# Swapping nanobody residues against a Eubacteriales thioredoxin

The surface this nanobody covered in the models centred on a β-strand of Eubacteriales thioredoxin, a small redox protein. It extended to the C-terminal helix on one side, and to a short helix and loop on the other.

Target sequence: MVNANVLTVTNKNFDQIISSGVVVVDFWANWCGPCRMLSPIIDQLAEQFAGRITVGKVDVDRESELASRFRIMSVPSLLFFQDGKLVETSVGVKNLEELSSIVSPLLS

Starting nanobody: EVQLVESGGGLVQAGGSLRLSCVASGITDFDGALAWYRQPPGNERDWVATIGIRRTLYADSVKGRFTVSRDNAKNTLYLQMNSLEPEDTATYYCWDYSNRIWGQGTLVTVSS

All structures and binding effects here were computed, and none was measured. Numbering runs sequentially along each chain and follows no antibody scheme. Every swap was made in the nanobody and compared with the baseline, the best design up to that round.

## Round 1: Y97E

In the binder's CDR3, Y97 rested against target L86. Changing it to glutamate made predicted binding far weaker, and the complex could not be modelled reliably. A charged carboxylate was probably a poor substitute for an aromatic ring beside leucine. The starting design remained the baseline.

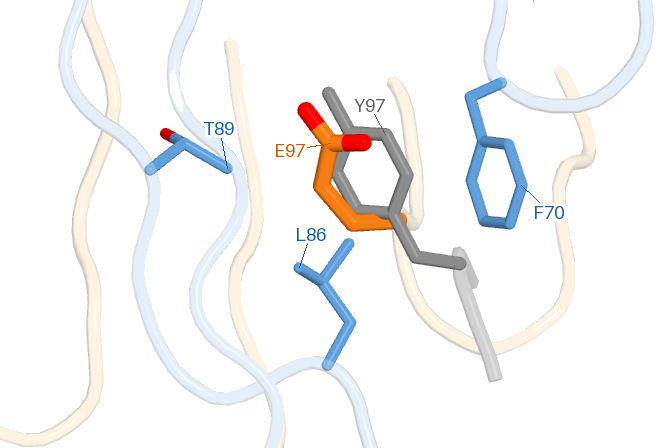
Y97E with target F70, L86 and T89; close-ups show old side chains in gray, new ones in orange and target residues in blue. Only one of the repeated predictions is pictured each time, with dashes for its possible hydrogen bonds; the text counts only contacts that most of the models share.

## Round 2: R100L

R100, also in CDR3, lay against target R69, putting positive charges side by side. With leucine there, predicted affinity rose. L100 kept the R69 contact, and binder I53 picked up target L106. Relief of charge repulsion was the likely reason, and L100 entered the baseline.

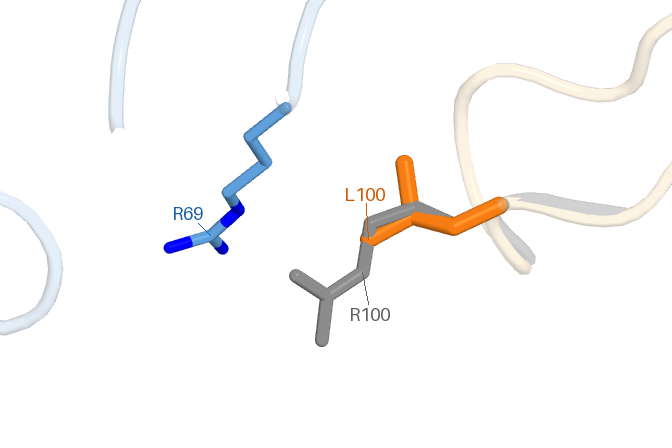
R100L beside target R69.

## Round 3: I53R, R55V, S98N

In CDR2, I53 touched target V87 and L106, while R55 lay against E88 and I102 and hydrogen-bonded to the T89 backbone. CDR3's S98 only grazed target K85. Together, the swaps gave stronger predicted binding and were carried forward.

R53 kept the backbone pairing with V87 and added hydrogen bonds to Q82 and E88, though it left L106 and approached the positive K85. V55 retained E88 and I102 without the T89 bond. N98 settled against K85 and L86 and bonded to the L86 backbone, while binder A33 lost V87. The added hydrogen bonds plausibly helped, but no single swap could be credited.

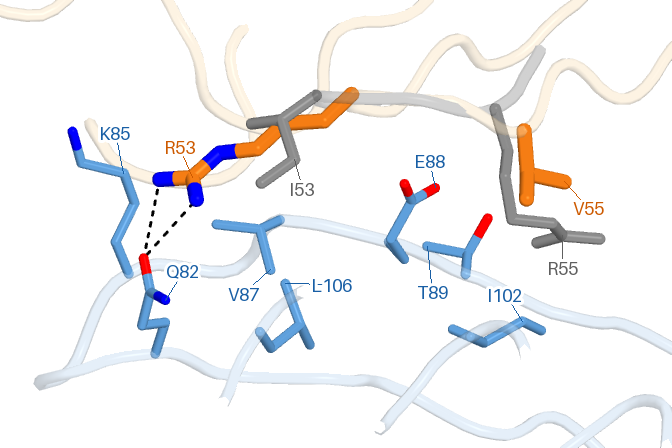
I53R and R55V among target Q82, K85, V87, E88, T89, I102 and L106.

## Round 4: D31S

CDR1's D31 formed a salt bridge with target K85. Predicted affinity fell when it became serine. S31 only brushed the lysine, and binder R53 no longer sat near that charge. Losing the salt bridge with nothing to compensate probably explained the drop, and D31 stayed.

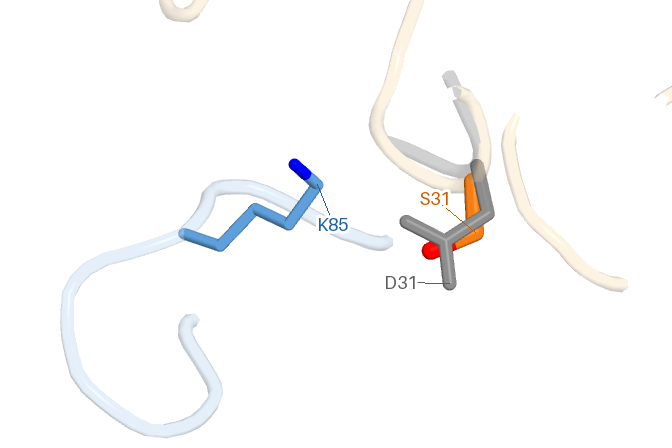
D31S beside target K85.

## Round 5: G52K, R53M, R54W

These swaps ran consecutively along CDR2. G52 skimmed target V87 and E88, R53 bonded to Q82, V87 and E88, and R54 bonded to E88 and S101 while touching P105. Predicted binding was much weaker, with no dependable placement of the nanobody. Crowding against the strand or lost side-chain hydrogen bonds could have been responsible. All were discarded.

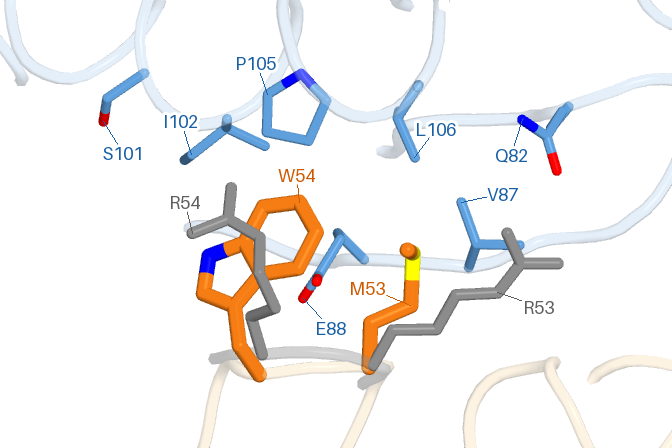
R53M and R54W laid onto the earlier design's pose, near target Q82, V87, E88, S101 and P105.

## Round 6: D29Q, T50Y, W95Y

D29 in CDR1 was another salt-bridge partner of target K85, T50 in CDR2 touched T89, and W95 in CDR3 leaned on R71. This combination sent predicted affinity sharply down and left the binding geometry uncertain. It had removed a charge, added bulk beside the strand and shrunk an aromatic ring, any of which might have hurt. The baseline held.

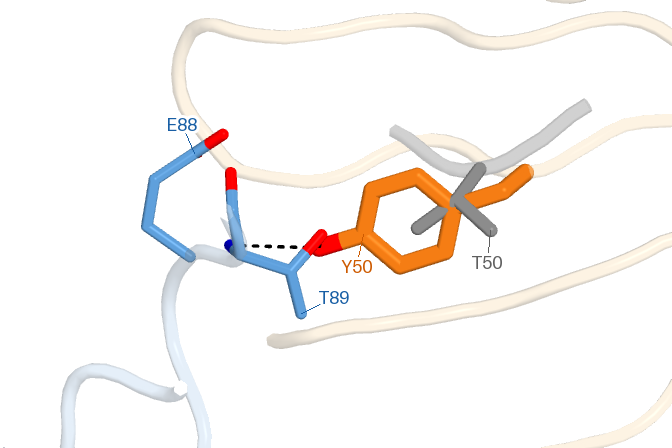
T50Y near target E88 and T89.

## Round 7: R53I, V55R, L57K

R53, bonded to target Q82, V87 and E88, and V55, lying against E88 and I102, reverted to their starting identities. The lysine swap replaced CDR2's L57, which covered target T89, S90 and V91. Predicted binding became far weaker, so the set was dropped.

I53 regained L106 but lost the Q82 and E88 bonds, R55 kept valine's contacts, and K57 found no lasting partner. Binder D29 also lost its salt bridge to K85. These losses probably added up.

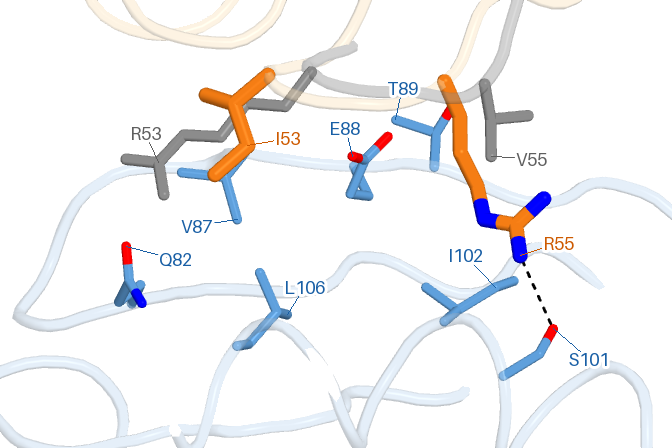
R53I and V55R among target Q82, V87, E88, T89, I102 and L106.

## Round 8: R54P

R54 used its backbone to hydrogen-bond to target E88, and also reached S101 and P105. Proline here caused a large fall in predicted affinity and was rejected.

P54 touched I102 and P105, but its hydrogen bonds were gone. Nearby, binder R53 lost its E88 bond, V55 came off E88 and L57 came off T89. New contacts from binder A33, Y37 and W47 to target V87, M73 and V91, respectively, did not make up for this. Proline has no backbone NH and restricts the chain, so it likely disrupted the loop's hold on E88.

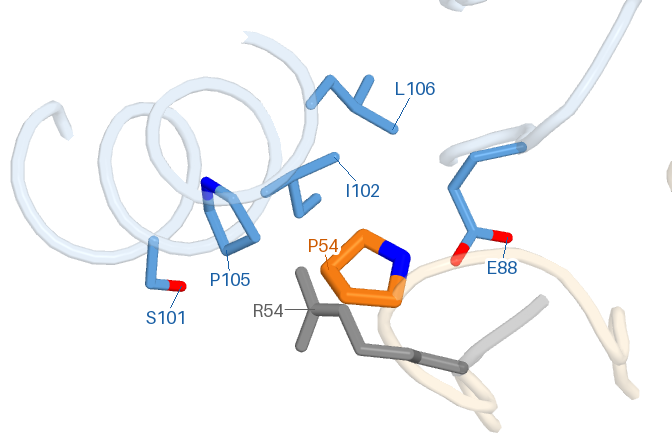
R54P with target E88, S101, I102, P105 and L106.

## Round 9: D31S, L57S, Y97F

Before these swaps, D31 paired with target K85, L57 covered T89 through V91, and Y97 touched L86. Predicted binding was essentially unchanged, as was the baseline.

This time S31 hydrogen-bonded to K85. S57 only skimmed T89 and V91, while F97 kept L86 and added F70. Since D31S alone had lowered predicted affinity, something here seemed to compensate, perhaps the new bond or the extra aromatic contact.

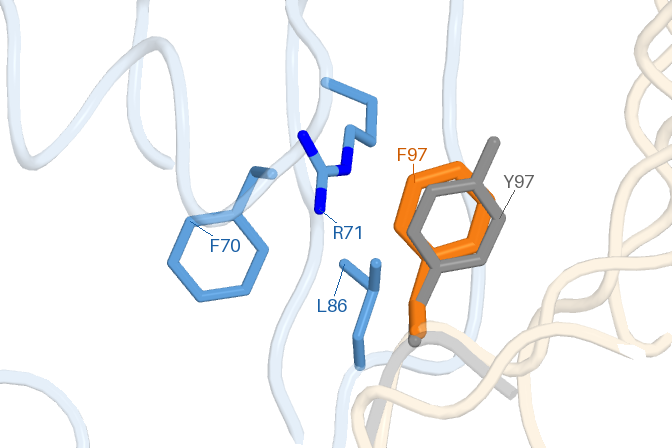
Y97F with target F70, R71 and L86.

## Round 10: D31Q, A33F, R53V

D31 held target K85, CDR1's A33 paired backbone to backbone with L86, and R53 did likewise with V87 while also bonding to Q82 and E88. Predicted affinity plunged, and no trustworthy complex emerged. Phenylalanine may have been too large so close to the strand, though the other swaps also removed polar side-chain interactions. None was kept.

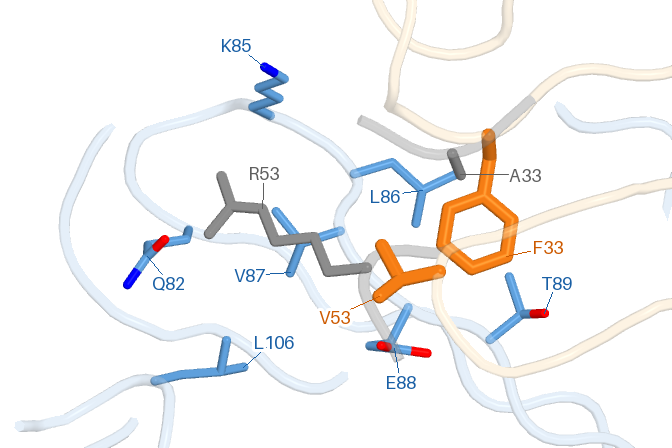
R53V and A33F along target Q82, K85, L86, V87, E88 and T89.

## Round 11: G52E

G52 made only glancing contact with target V87 and E88. Glutamate alone was enough to make predicted binding far weaker and leave the pose unresolved. Lysine here had been part of a similar collapse in round 5, suggesting a need for glycine's small size or backbone flexibility, whatever the charge. Glycine stayed.

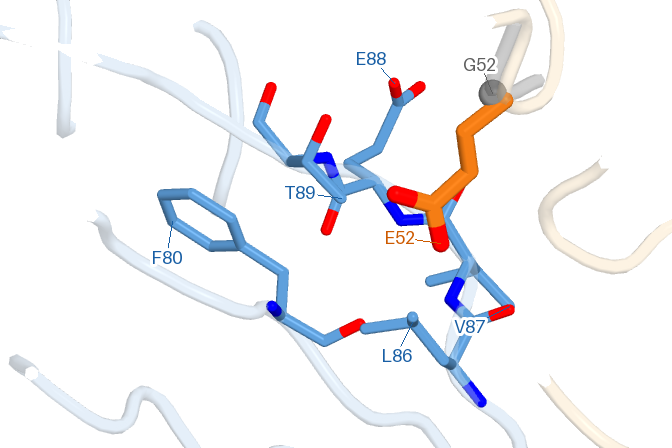
G52E laid onto the earlier design's pose, near target F80, L86, V87, E88 and T89.

## Round 12: D31V

Valine replaced the aspartate that paired with target K85, and predicted affinity fell. V31 made no persistent contact, and binder R53 again ended up away from K85. As in round 4, an uncompensated loss of the salt bridge was the likely cause, so D31 was retained.

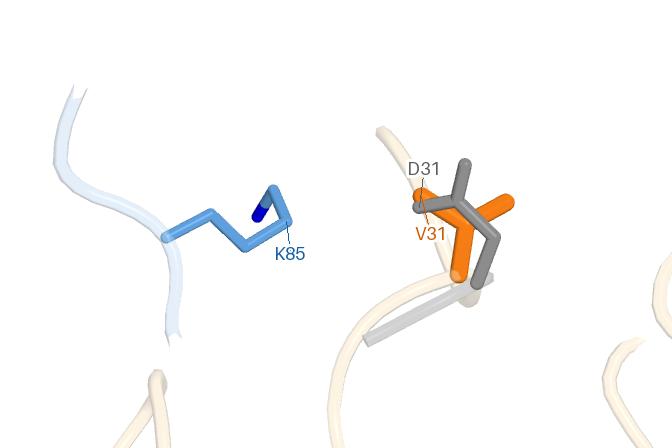
D31V beside target K85.

## Round 13: D31S, Y97F, L100D

The outgoing D31, Y97 and L100 contacted target K85, L86 and R69, respectively. The variant had much weaker predicted binding and was set aside.

S31 scarcely reached K85, F97 touched L86 without F70, and D100 engaged nothing consistently despite the arginines in that region. The interactions that may have offset D31S in round 9 were missing, but the blame could not be assigned to one swap.

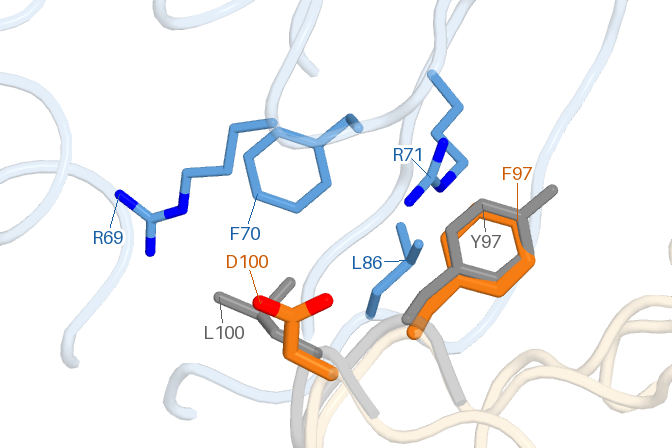
Y97F and L100D near target R69, F70, R71 and L86.

## Round 14: D29F

D29 shared target K85 with D31. Turning it into phenylalanine weakened predicted binding. The ring found no regular partner, so the swap apparently gave up a salt bridge for nothing in return. D29 remained in the baseline.

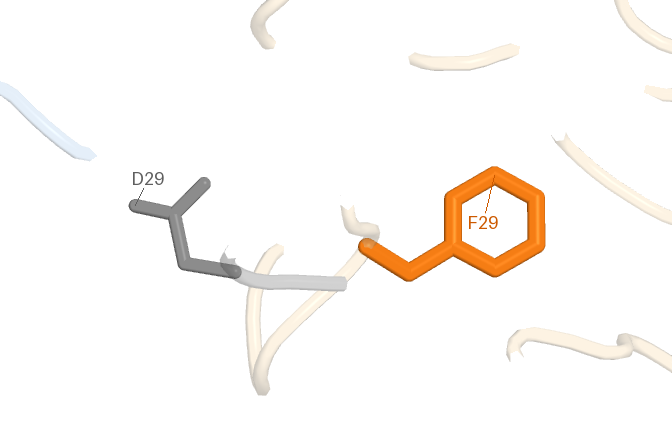
D29F with the old binder laid onto the new pose, and no target residue close enough to be drawn.

## Round 15: L57K

L57 lay across target T89, S90 and V91. With lysine as the only change, predicted affinity went down. K57 still touched S90 and V91, but lost T89 and brought its charge near target K94. Repulsion was a reasonable explanation, especially as neutral serine had been tolerated in round 9's combination. The swap was not kept.

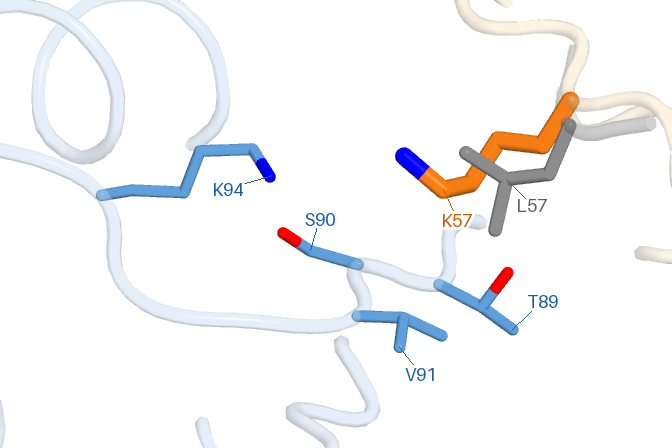
L57K with target T89, S90, V91 and K94.

## Round 16: D31P, A33V, V55I

D31 paired with target K85, A33 sat on L86, and V55 touched E88 and I102. Predicted affinity stayed about level, leaving the baseline in place.

P31 hardly contacted K85, but V33 preserved the L86 backbone pairing and spread onto V87, E88 and T89. I55 behaved like valine. Binder R53 moved away from K85, and R54 lost P105. The broader contact at position 33 may have balanced the missing salt bridge.

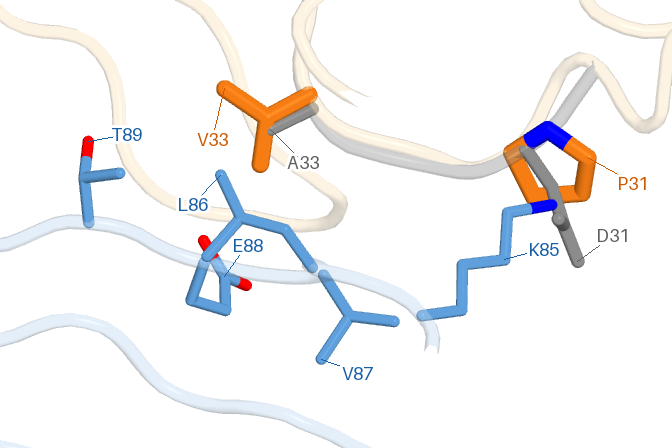
A33V and D31P along target K85, L86, V87, E88 and T89.

## Round 17: T56P, L57S, L100D

CDR2's T56 had no consistent target partner, L57 spanned target T89 through V91, and L100 touched R69. Predicted binding grew stronger, and this set became the baseline.

The contacts did not explain the gain. P56 stayed clear of the target, S57 kept only V91, D100 just grazed R71, and binder R54 lost P105. Proline might have steadied CDR2, or aspartate might have suited the positive patch from a distance, but neither was tested alone.

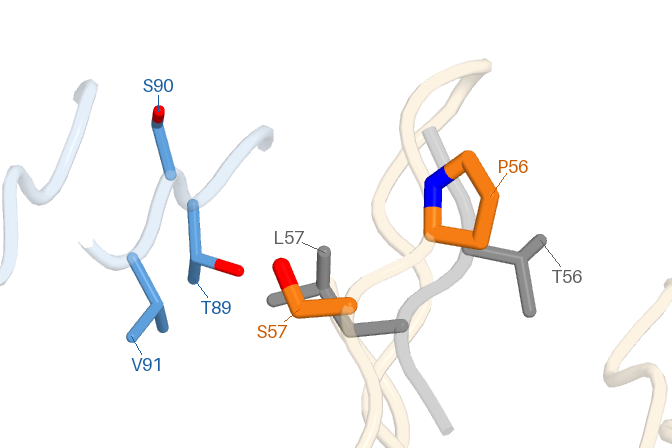
L57S and T56P near target T89, S90 and V91.

## Round 18: D100Q

D100 had only a faint contact with target R71. Glutamine made no appreciable difference to predicted binding. Q100 hydrogen-bonded to the R69 backbone, and the even result suggested that a negative charge was not essential here. The baseline kept D100.

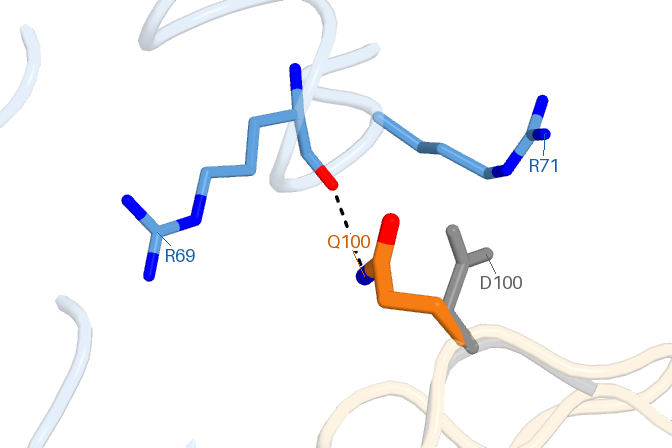
D100Q with target R69 and R71.

## The best design

Round 17's design was the best overall, with a confidently modelled interface and far stronger predicted binding than the start. It carried I53R, R55V, T56P, L57S, S98N and R100D.

Final nanobody: EVQLVESGGGLVQAGGSLRLSCVASGITDFDGALAWYRQPPGNERDWVATIGRRVPSYADSVKGRFTVSRDNAKNTLYLQMNSLEPEDTATYYCWDYNNDIWGQGTLVTVSS

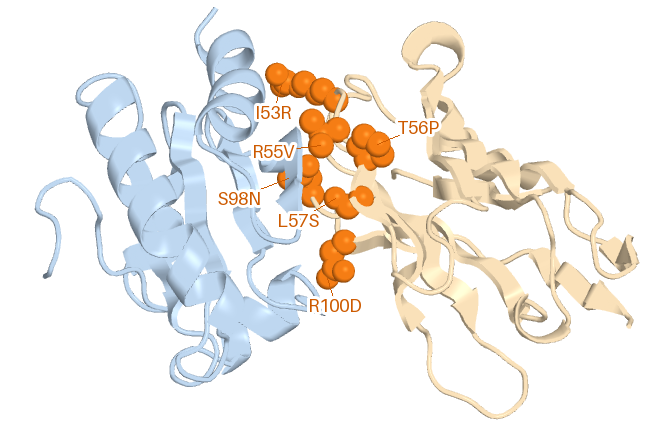
The final complex, with the target in pale blue, the binder in pale orange and side chains that differ from the start as orange spheres.

## What this target wants from a binder

The predictions favored hydrogen bonding along the target's strand. Binder A33 and N98 bonded to the L86 backbone, R53 paired with V87 and reached Q82, and the backbone of positions 53 to 55 held E88. This arrangement suited glycine at 52, a residue with a backbone NH at 54, and alanine or valine at 33. Valine or isoleucine at 55 covered target I102.

Target K85 was best served by aspartates at binder positions 29 and 31, and replacing D31 broke even only alongside other swaps. The models also favored an aromatic residue at 97 against target L86. On the flank, binder W95, Y37 and W102 met target R71, while W47 covered M73 and V91, though none of these was changed alone.

The predictions argued against positive charge at binder position 100, near target R69, or at 57, near K94. Leucine, aspartate and glutamine at 100, and leucine or serine at 57, all appeared in well-ranked designs. The largest predicted losses from single swaps came from glutamate at 52 or 97 and proline at 54.